Scientist: The target is a bacterial pyridoxamine 5'-phosphate oxidase N-terminal domain-containing protein.

Target sequence: MLTPEQERFIAMQRVARLATADARGQPHVVPVCFVFLGGGFYIPVDEKPKRTLRLKRLRNIQENPRVALLVDTYDEDWRGLAWVMVQGEAEVLEGGPECREAVAALREKYPQYRAMALEERPMVRIRPQRAIAWAFAAAEGQPS

Starting nanobody sequence: EVQLVESGGGLVQAGGSLRLSCVASGIGSNLDTVAWYRQPPGNERDWVATIAFDITAYADSVKGRFTVSRDNAKNTLYLQMNSLEPEDTATYYCWDYQKKIWGQGTLVTVSS

Computed backbone of the complex, before any changes:
Amino acid sequence: MLTPEQERFIAMQRVARLATADARGQPHVVPVCFVFLGGGFYIPVDEKPKRTLRLKRLRNIQENPRVALLVDTYDEDWRGLAWVMVQGEAEVLEGGPECREAVAALREKYPQYRAMALEERPMVRIRPQRAIAWAFAAAEGQPS
Amino acid sequence: EVQLVESGGGLVQAGGSLRLSCVASGIGSNLDTVAWYRQPPGNERDWVATIAFDITAYADSVKGRFTVSRDNAKNTLYLQMNSLEPEDTATYYCWDYQKKIWGQGTLVTVSS
Repeated sequence: MLTPEQERFIAMQRVARLATADARGQPHVVPVCFVFLGGGFYIPVDEKPKRTLRLKRLRNIQENPRVALLVDTYDEDWRGLAWVMVQGEAEVLEGGPECREAVAALREKYPQYRAMALEERPMVRIRPQRAIAWAFAAAEGQPS
Repeated sequence: EVQLVESGGGLVQAGGSLRLSCVASGIGSNLDTVAWYRQPPGNERDWVATIAFDITAYADSVKGRFTVSRDNAKNTLYLQMNSLEPEDTATYYCWDYQKKIWGQGTLVTVSS
């Protein structure tokens, strides 16, 4: 499970990588915006509604709810490298109070979403089941 | 604008202890992956310790003597330095890897 320090690290990052797979195991990875709220992740679908029906990640989640979300930082001084991978189950939400709360949080984190009709679009919710954290600083030596 | 301010340096005899603080201030100042570095007189800055989430790491020269920690509520990074040696004499700096900013430094002098 996520520690409070890992949650804080995740909340400070603005882009994550969402990994999904279809029923046959074909992987799919895309960058996503997200919020961490109430112990879960909420990922907006910021495509227009007609385009949304064709999104591979939504089809994948319907076939296989097991997902991974990777949040990381990069620095040329590798002692600053860190990432957290969250494994969990995803669900596509079609509306309701939970979605409205997530949309409000997304608009706080990303002002750009205030101009989008996120309420009319699906929301991906991920319930974390396992987390793995890594930082280069825990490894011996430093790059020269 | 984000600023990092170190404090707690001073003159101490060998074998003594000091605790350094680094307070971050300003909008968007929350500390991310952060580190202590030190610059001995006439030398380059050397890495001392890093904290990322709940993972800490230390340079070999300070392992067992120094402890890095932070208090997120106070937006403050700490370095507890015990069993100080004259070789620990340096200006100590905090560094936030993501914001790419340094503090102004705090001088630690360890006398024999």

Colleague: Every structure and binding change here is computed, with none measured in the lab.

Scientist: The first round changes L to Q at position 31 and I to F at position 55, numbering the nanobody sequentially. Is that an upgrade?

Colleague: No, it's a predicted downgrade. In the binder's CDR1, L31 makes a backbone hydrogen bond to target R8, whereas Q31 only grazes R8 and M12. In CDR2, I55 rests against target W134, A135 and A138, while F55 keeps just A138. Either loss could be responsible.

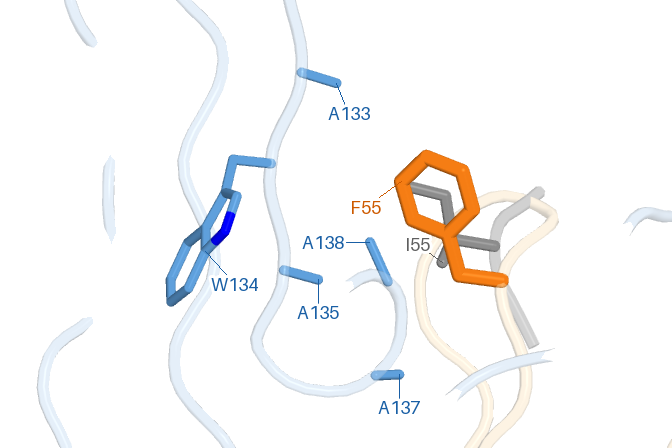
I to F at position 55 near target W134, A135 and A138, with the old side chain gray, the new one orange and target residues blue. These views use one predicted model apiece and draw its polar contacts as dashes; the text follows the consensus of the predictions, so the two can differ.

Scientist: Back on the starting design, how does I to R at position 55 look?

Colleague: Very poor: predicted binding deteriorates sharply. A long, charged side chain replaces the isoleucine lying against target W134, A135 and A138. The complex can't be modelled reliably, so there are no new contacts to explain it.

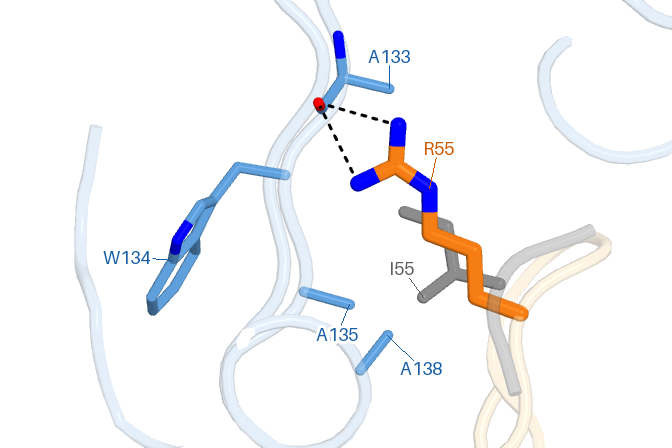
I to R at position 55, with target A133, W134, A135 and A138.

Scientist: With D to V at position 32 alongside I to R at position 55, is binding more or less avid?

Colleague: Far less avid, by prediction. The binder's D32 touches target M12 and hydrogen-bonds to Q13, a bond valine's side chain cannot make. But the placement is again uncertain, and the arginine alone already does badly, so valine's share is unknown.

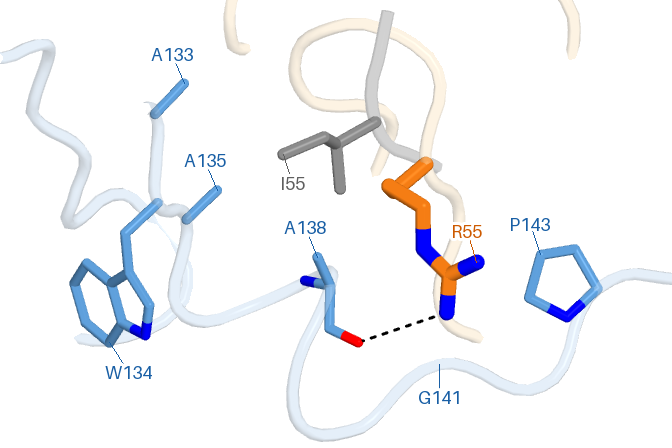
I to R at position 55, with target W134, A135, A138 and P143.

Scientist: How would you label I to E at position 55 with A to E at position 57?

Colleague: Strongly detrimental in the prediction. The binder's I55 and A57 meet a nonpolar stretch of the target, with A57 against A137. Putting two carboxylates there may be costly, though no dependable binding mode emerges to confirm that.

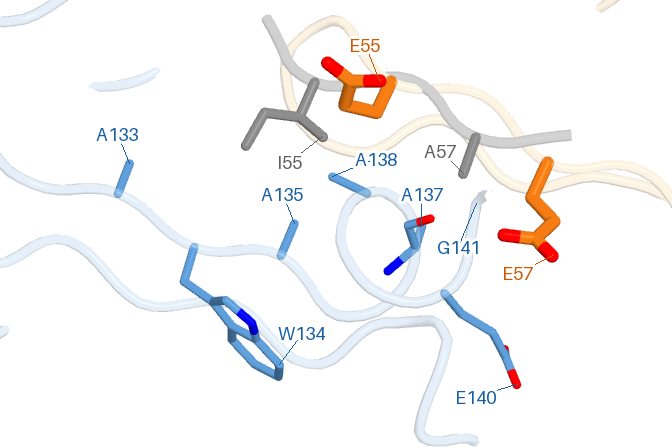
I to E at position 55 and A to E at position 57, with target A135, A137, A138 and E140.

Scientist: Is T to R at position 33 an improvement?

Colleague: Yes, it's a predicted upgrade, and becomes the best design so far. In CDR1, T33 simply rests on target G80. R33 lies against target F9 and A82, hydrogen-bonds to the backbone of G80, and uses its own backbone to bond to E5. Arginine plausibly suits this spot because its long hydrocarbon stem covers nonpolar surface while its tip donates hydrogen bonds. The binder also repositions, giving up L31's bond to target R8, and its D32 now pairs with that arginine.

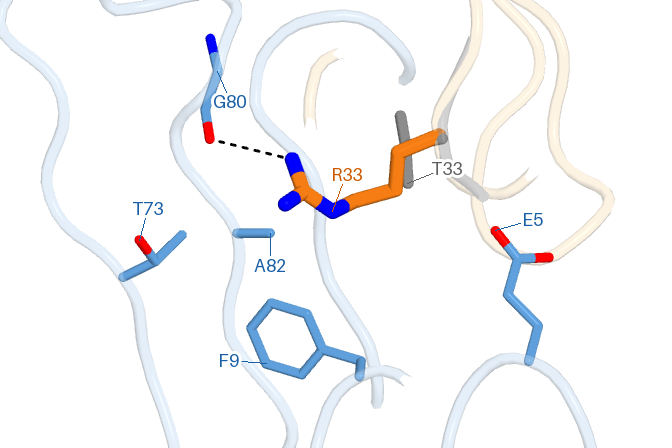
T to R at position 33, with target E5, F9, G80 and A82, and the old binder overlaid on the new pose.

Scientist: Carrying R33 forward, what about Y to L at position 97 and Q to T at position 98?

Colleague: Poor: modelled binding weakens. In CDR3, Y97 spans target R79, G80 and A137, but L97 reaches only R79. The binder's T98 touches target M12 just as Q98 does. Losing the ring's coverage is a possible cause, though the mutations aren't separated.

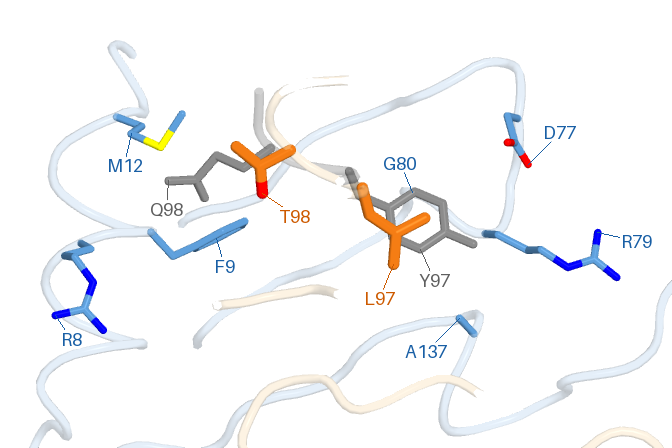
Y to L at position 97 and Q to T at position 98, with target M12, R79, G80 and A137.

Scientist: Does F to Y at position 53 with K to D at position 100 bind more or less tightly?

Colleague: Much less tightly, as computed, with no trustworthy placement. The binder's F53 nestles among target E5, Q6, F9, A82, V84 and A133 through A135, a largely nonpolar pocket that may not welcome a hydroxyl. Its K100 forms a salt bridge with target D75, which aspartate would be expected to repel. Either could matter.

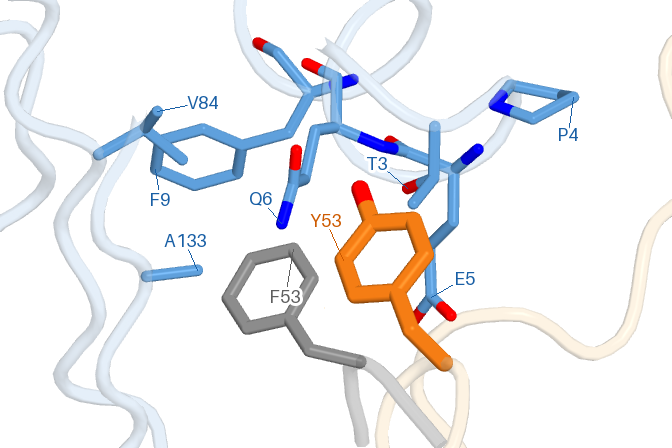
F to Y at position 53, overlaid on the earlier design's pose, with target E5, Q6, F9 and V84.

Scientist: Is N to I at position 30 beneficial, detrimental or neutral?

Colleague: Neutral, according to the prediction. Both N30 and I30 in CDR1 lean on target R8, which suggests the contact doesn't need a polar side chain. The asparagine stays.

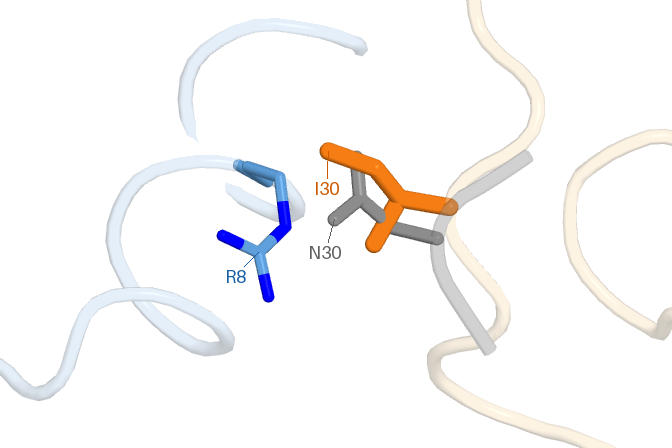
N to I at position 30, with target R8.

Scientist: Do D to Y at position 32 and Q to Y at position 98 beat the best design so far?

Colleague: No, they're a large predicted downgrade. The binder's D32 has a salt bridge with target R8, albeit close to the like-charged E5, and its Q98 touches M12. The mutations remove that charge and put two bulky rings beside the target's helix. Crowding is conceivable, but the model is too uncertain to show it.

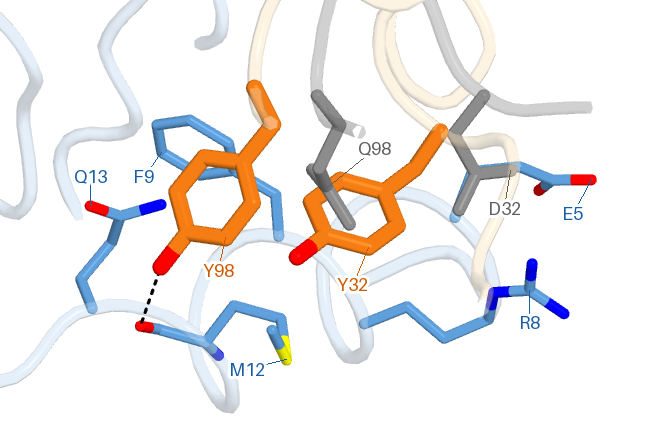
D to Y at position 32 and Q to Y at position 98, with target E5, R8 and M12.

Scientist: How do I to W at position 55 and Y to N at position 97 look?

Colleague: Unremarkable, with predicted binding about unchanged. The binder's I55 now touches only target A138, whereas W55 spreads over A133, A137, A138, Q142 and P143, and its neighbor D54 gains hydrogen bonds to target S144. Meanwhile, the binder's N97 trades tyrosine's packing for a hydrogen bond to the target's G80 backbone. Gains and losses may cancel, and neither mutation is kept.

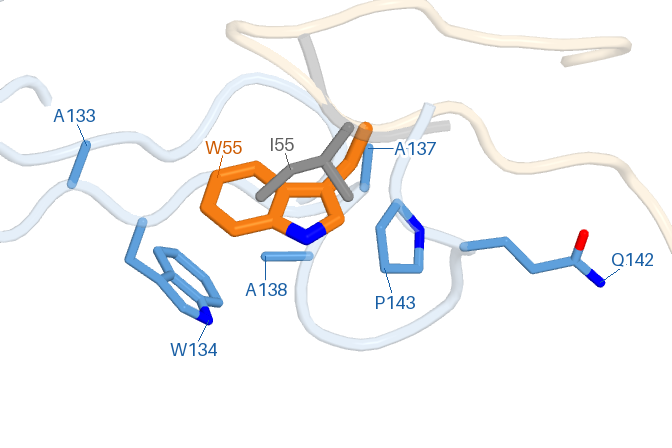
I to W at position 55, with target A133, A137, A138, Q142 and P143.

Scientist: Is binding stronger or weaker with D to N at position 32 and R to P at position 33?

Colleague: Weaker, in the prediction. The binder's N32 hydrogen-bonds to the target's E5 backbone but gives up the R8 salt bridge. Its P33 touches target F9 and G80, yet loses both of arginine's hydrogen bonds, as proline has no donor to offer. The binder shifts, and F53 loses its bond to target E5 too. This fits R33 being an anchor, though both mutations may contribute.

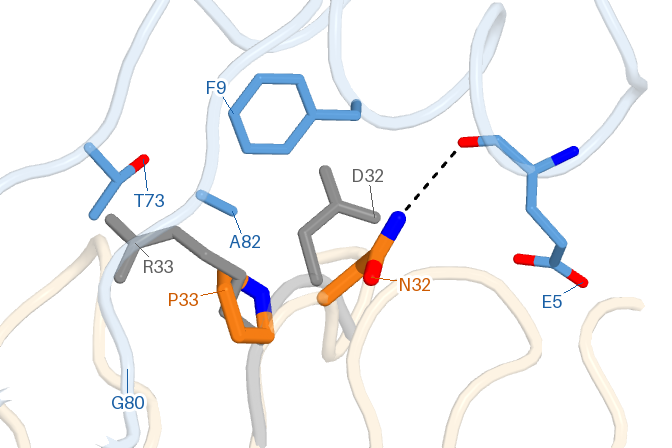
R to P at position 33 and D to N at position 32, with target E5, F9 and G80, and the old binder overlaid on the new pose.

Scientist: Which label fits Q to F at position 98?

Colleague: Detrimental, as modelled. The binder's Q98 and F98 both sit against target M12, so the contacts don't explain the drop. An aromatic ring beside methionine sounds attractive, but it gains no new partner here.

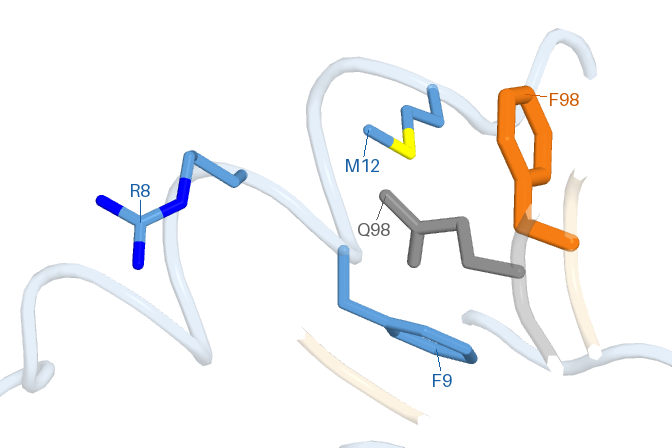
Q to F at position 98, with target R8, F9 and M12.

Scientist: Is D to N at position 32 with F to L at position 53 a step up?

Colleague: No, it's a predicted sideways move. The binder's L53 keeps only target F9 and A82 from phenylalanine's pocket. Its N32 loses the R8 salt bridge but also the like-charge encounter with target E5, bonding instead to that residue's backbone and touching F9 and M12. Those contacts might offset the emptier pocket. Neither mutation carries forward.

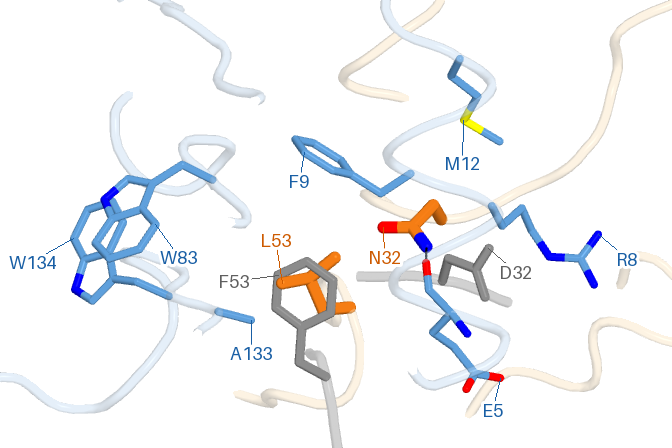
F to L at position 53 and D to N at position 32, with target E5, R8, F9 and M12.

Scientist: What is the outlook for A to Y at position 52 with F to Y at position 53?

Colleague: Very poor: computed binding falls steeply. In CDR2, A52 scarcely reaches the target, and Y52 adds contact with A135 and A137. But the binder moves, and its Y53 retains only target E5. Together the tyrosines seem to sacrifice the pocket for shallower contacts.

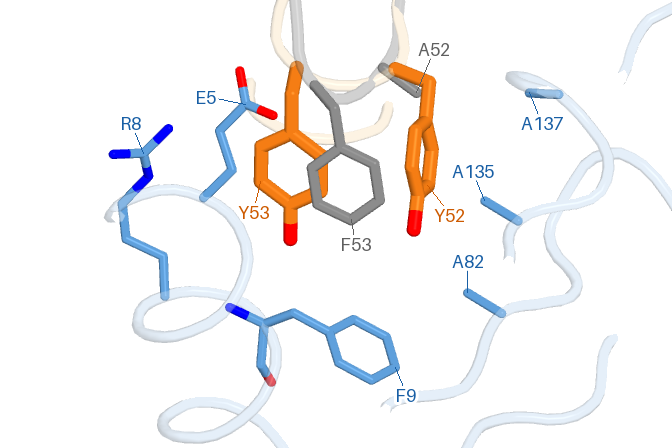
F to Y at position 53 and A to Y at position 52, with target E5, F9, A135 and A137, and the old binder overlaid on the new pose.

Scientist: Does I to R at position 55 with A to G at position 57 bind more or less avidly?

Colleague: More avidly, by prediction, making it the best design so far. The binder's I55 and A57 both rest on target A138. Now R55 hydrogen-bonds to the target's G141 backbone, while G57 only brushes that loop. The binder's D54 gains backbone hydrogen bonds with target S144, and framework W47 reaches A137.

Glycine may give the target's tail room to settle along CDR2. Still, the same arginine fared badly without R33 and G57, so its effect apparently depends on context, and neither mutation earns sole credit.

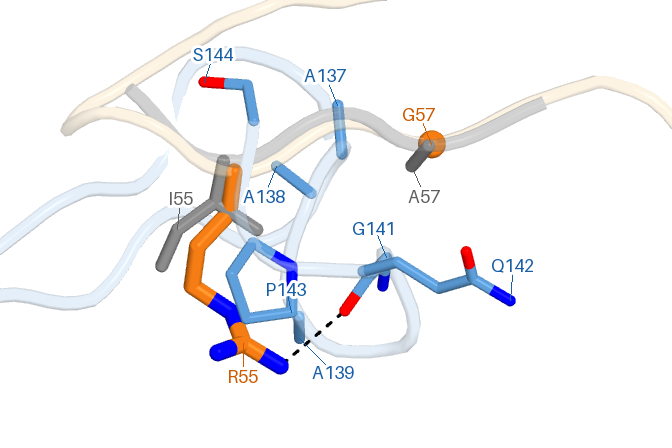
I to R at position 55 and A to G at position 57, with target A138, G141 and S144.

Scientist: With R33, R55 and G57 in place, how would you classify N to D at position 30 plus F to Y at position 53?

Colleague: Strongly detrimental, the prediction says. The binder's D30 adds a salt bridge to the existing contact with target R8. However, its Y53 loses target F9, A82 and V84, and R33 loses its bond to E5. Every variant with Y53 is predicted to bind far worse, which implicates the hydroxyl, although it never appears alone.

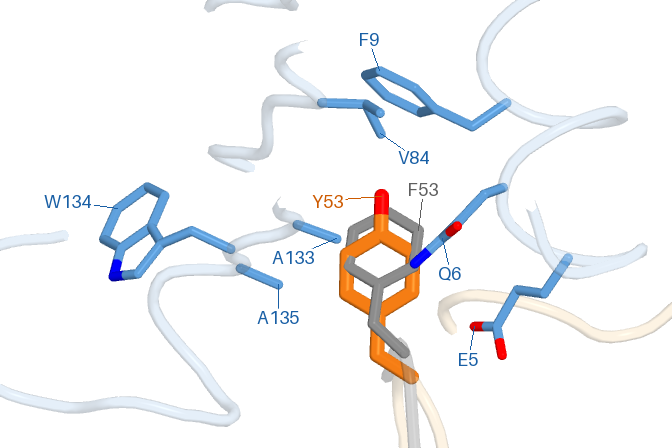
F to Y at position 53, with target E5, F9, V84 and W134.

Scientist: Is F to L at position 53, by itself, an upgrade?

Colleague: No, it's a predicted downgrade. The binder's L53 still touches target F9, A82 and V84, but loses E5, Q6 and A133 through A135. Its D32 also loses the salt bridge to target R8. Leucine probably underfills the pocket, a shortfall that N32 or the different CDR2 may have masked earlier.

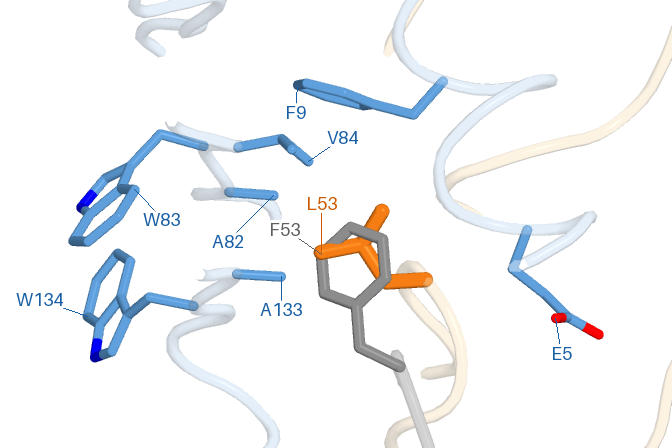
F to L at position 53, with target F9, A82, V84 and W134.

Scientist: And how does F to L at position 53 look with Y to H at position 97?

Colleague: Very poor, with a large predicted loss. The binder's L53 has the same reduced contacts. Its H97 hydrogen-bonds to target D75 and touches D77 and G80, but leaves R79, which Y97 covers. Since this does worse than leucine alone, histidine seems to add a cost here despite its new bond.

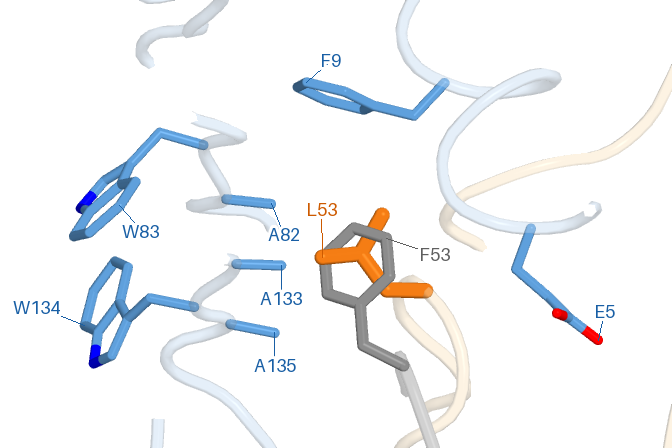
F to L at position 53, with target F9, A82, A133 and W134.

Scientist: Which design is best overall?

Colleague: The one with T to R at position 33, I to R at position 55 and A to G at position 57. It is predicted to bind far better than the start, with moderate confidence in the interface.

Final sequence: EVQLVESGGGLVQAGGSLRLSCVASGIGSNLDRVAWYRQPPGNERDWVATIAFDRTGYADSVKGRFTVSRDNAKNTLYLQMNSLEPEDTATYYCWDYQKKIWGQGTLVTVSS

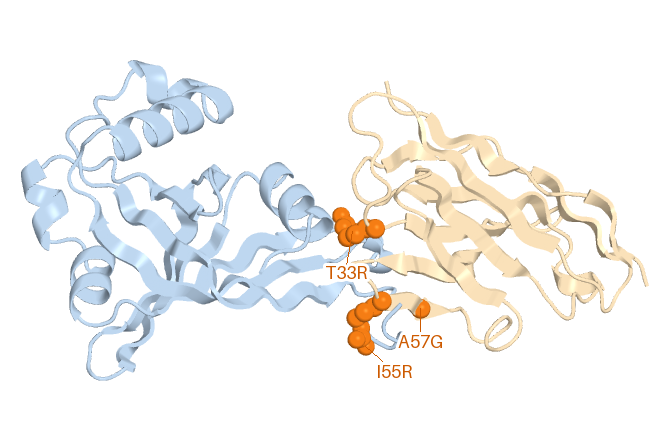
The whole final complex, with the target pale blue, the binder pale orange and side chains that differ from the start as orange spheres.

Scientist: What does this target want from a binder?

Colleague: The predictions favor phenylalanine at binder position 53, filling the pocket around target F9, A82 and V84, and arginine at 33, lying across F9 and bonding to the G80 backbone. With those present, they favor R55 and G57 together, letting the binder's 54 through 56 hydrogen-bond along the target's tail from G141 to S144. Around that core, the binder retains Y97 against target R79 and G80, Q98 against M12, and salt bridges from D32, R70 and K100 to target R8, E5 and D75, respectively. Binder position 30 tolerates isoleucine.

The predictions disfavor leucine alone at 53 and aromatic rings at 98. Less certainly, since these come in pairs, they argue against tyrosine at 53, proline at 33, glutamates at 55 and 57, and aspartate at 100.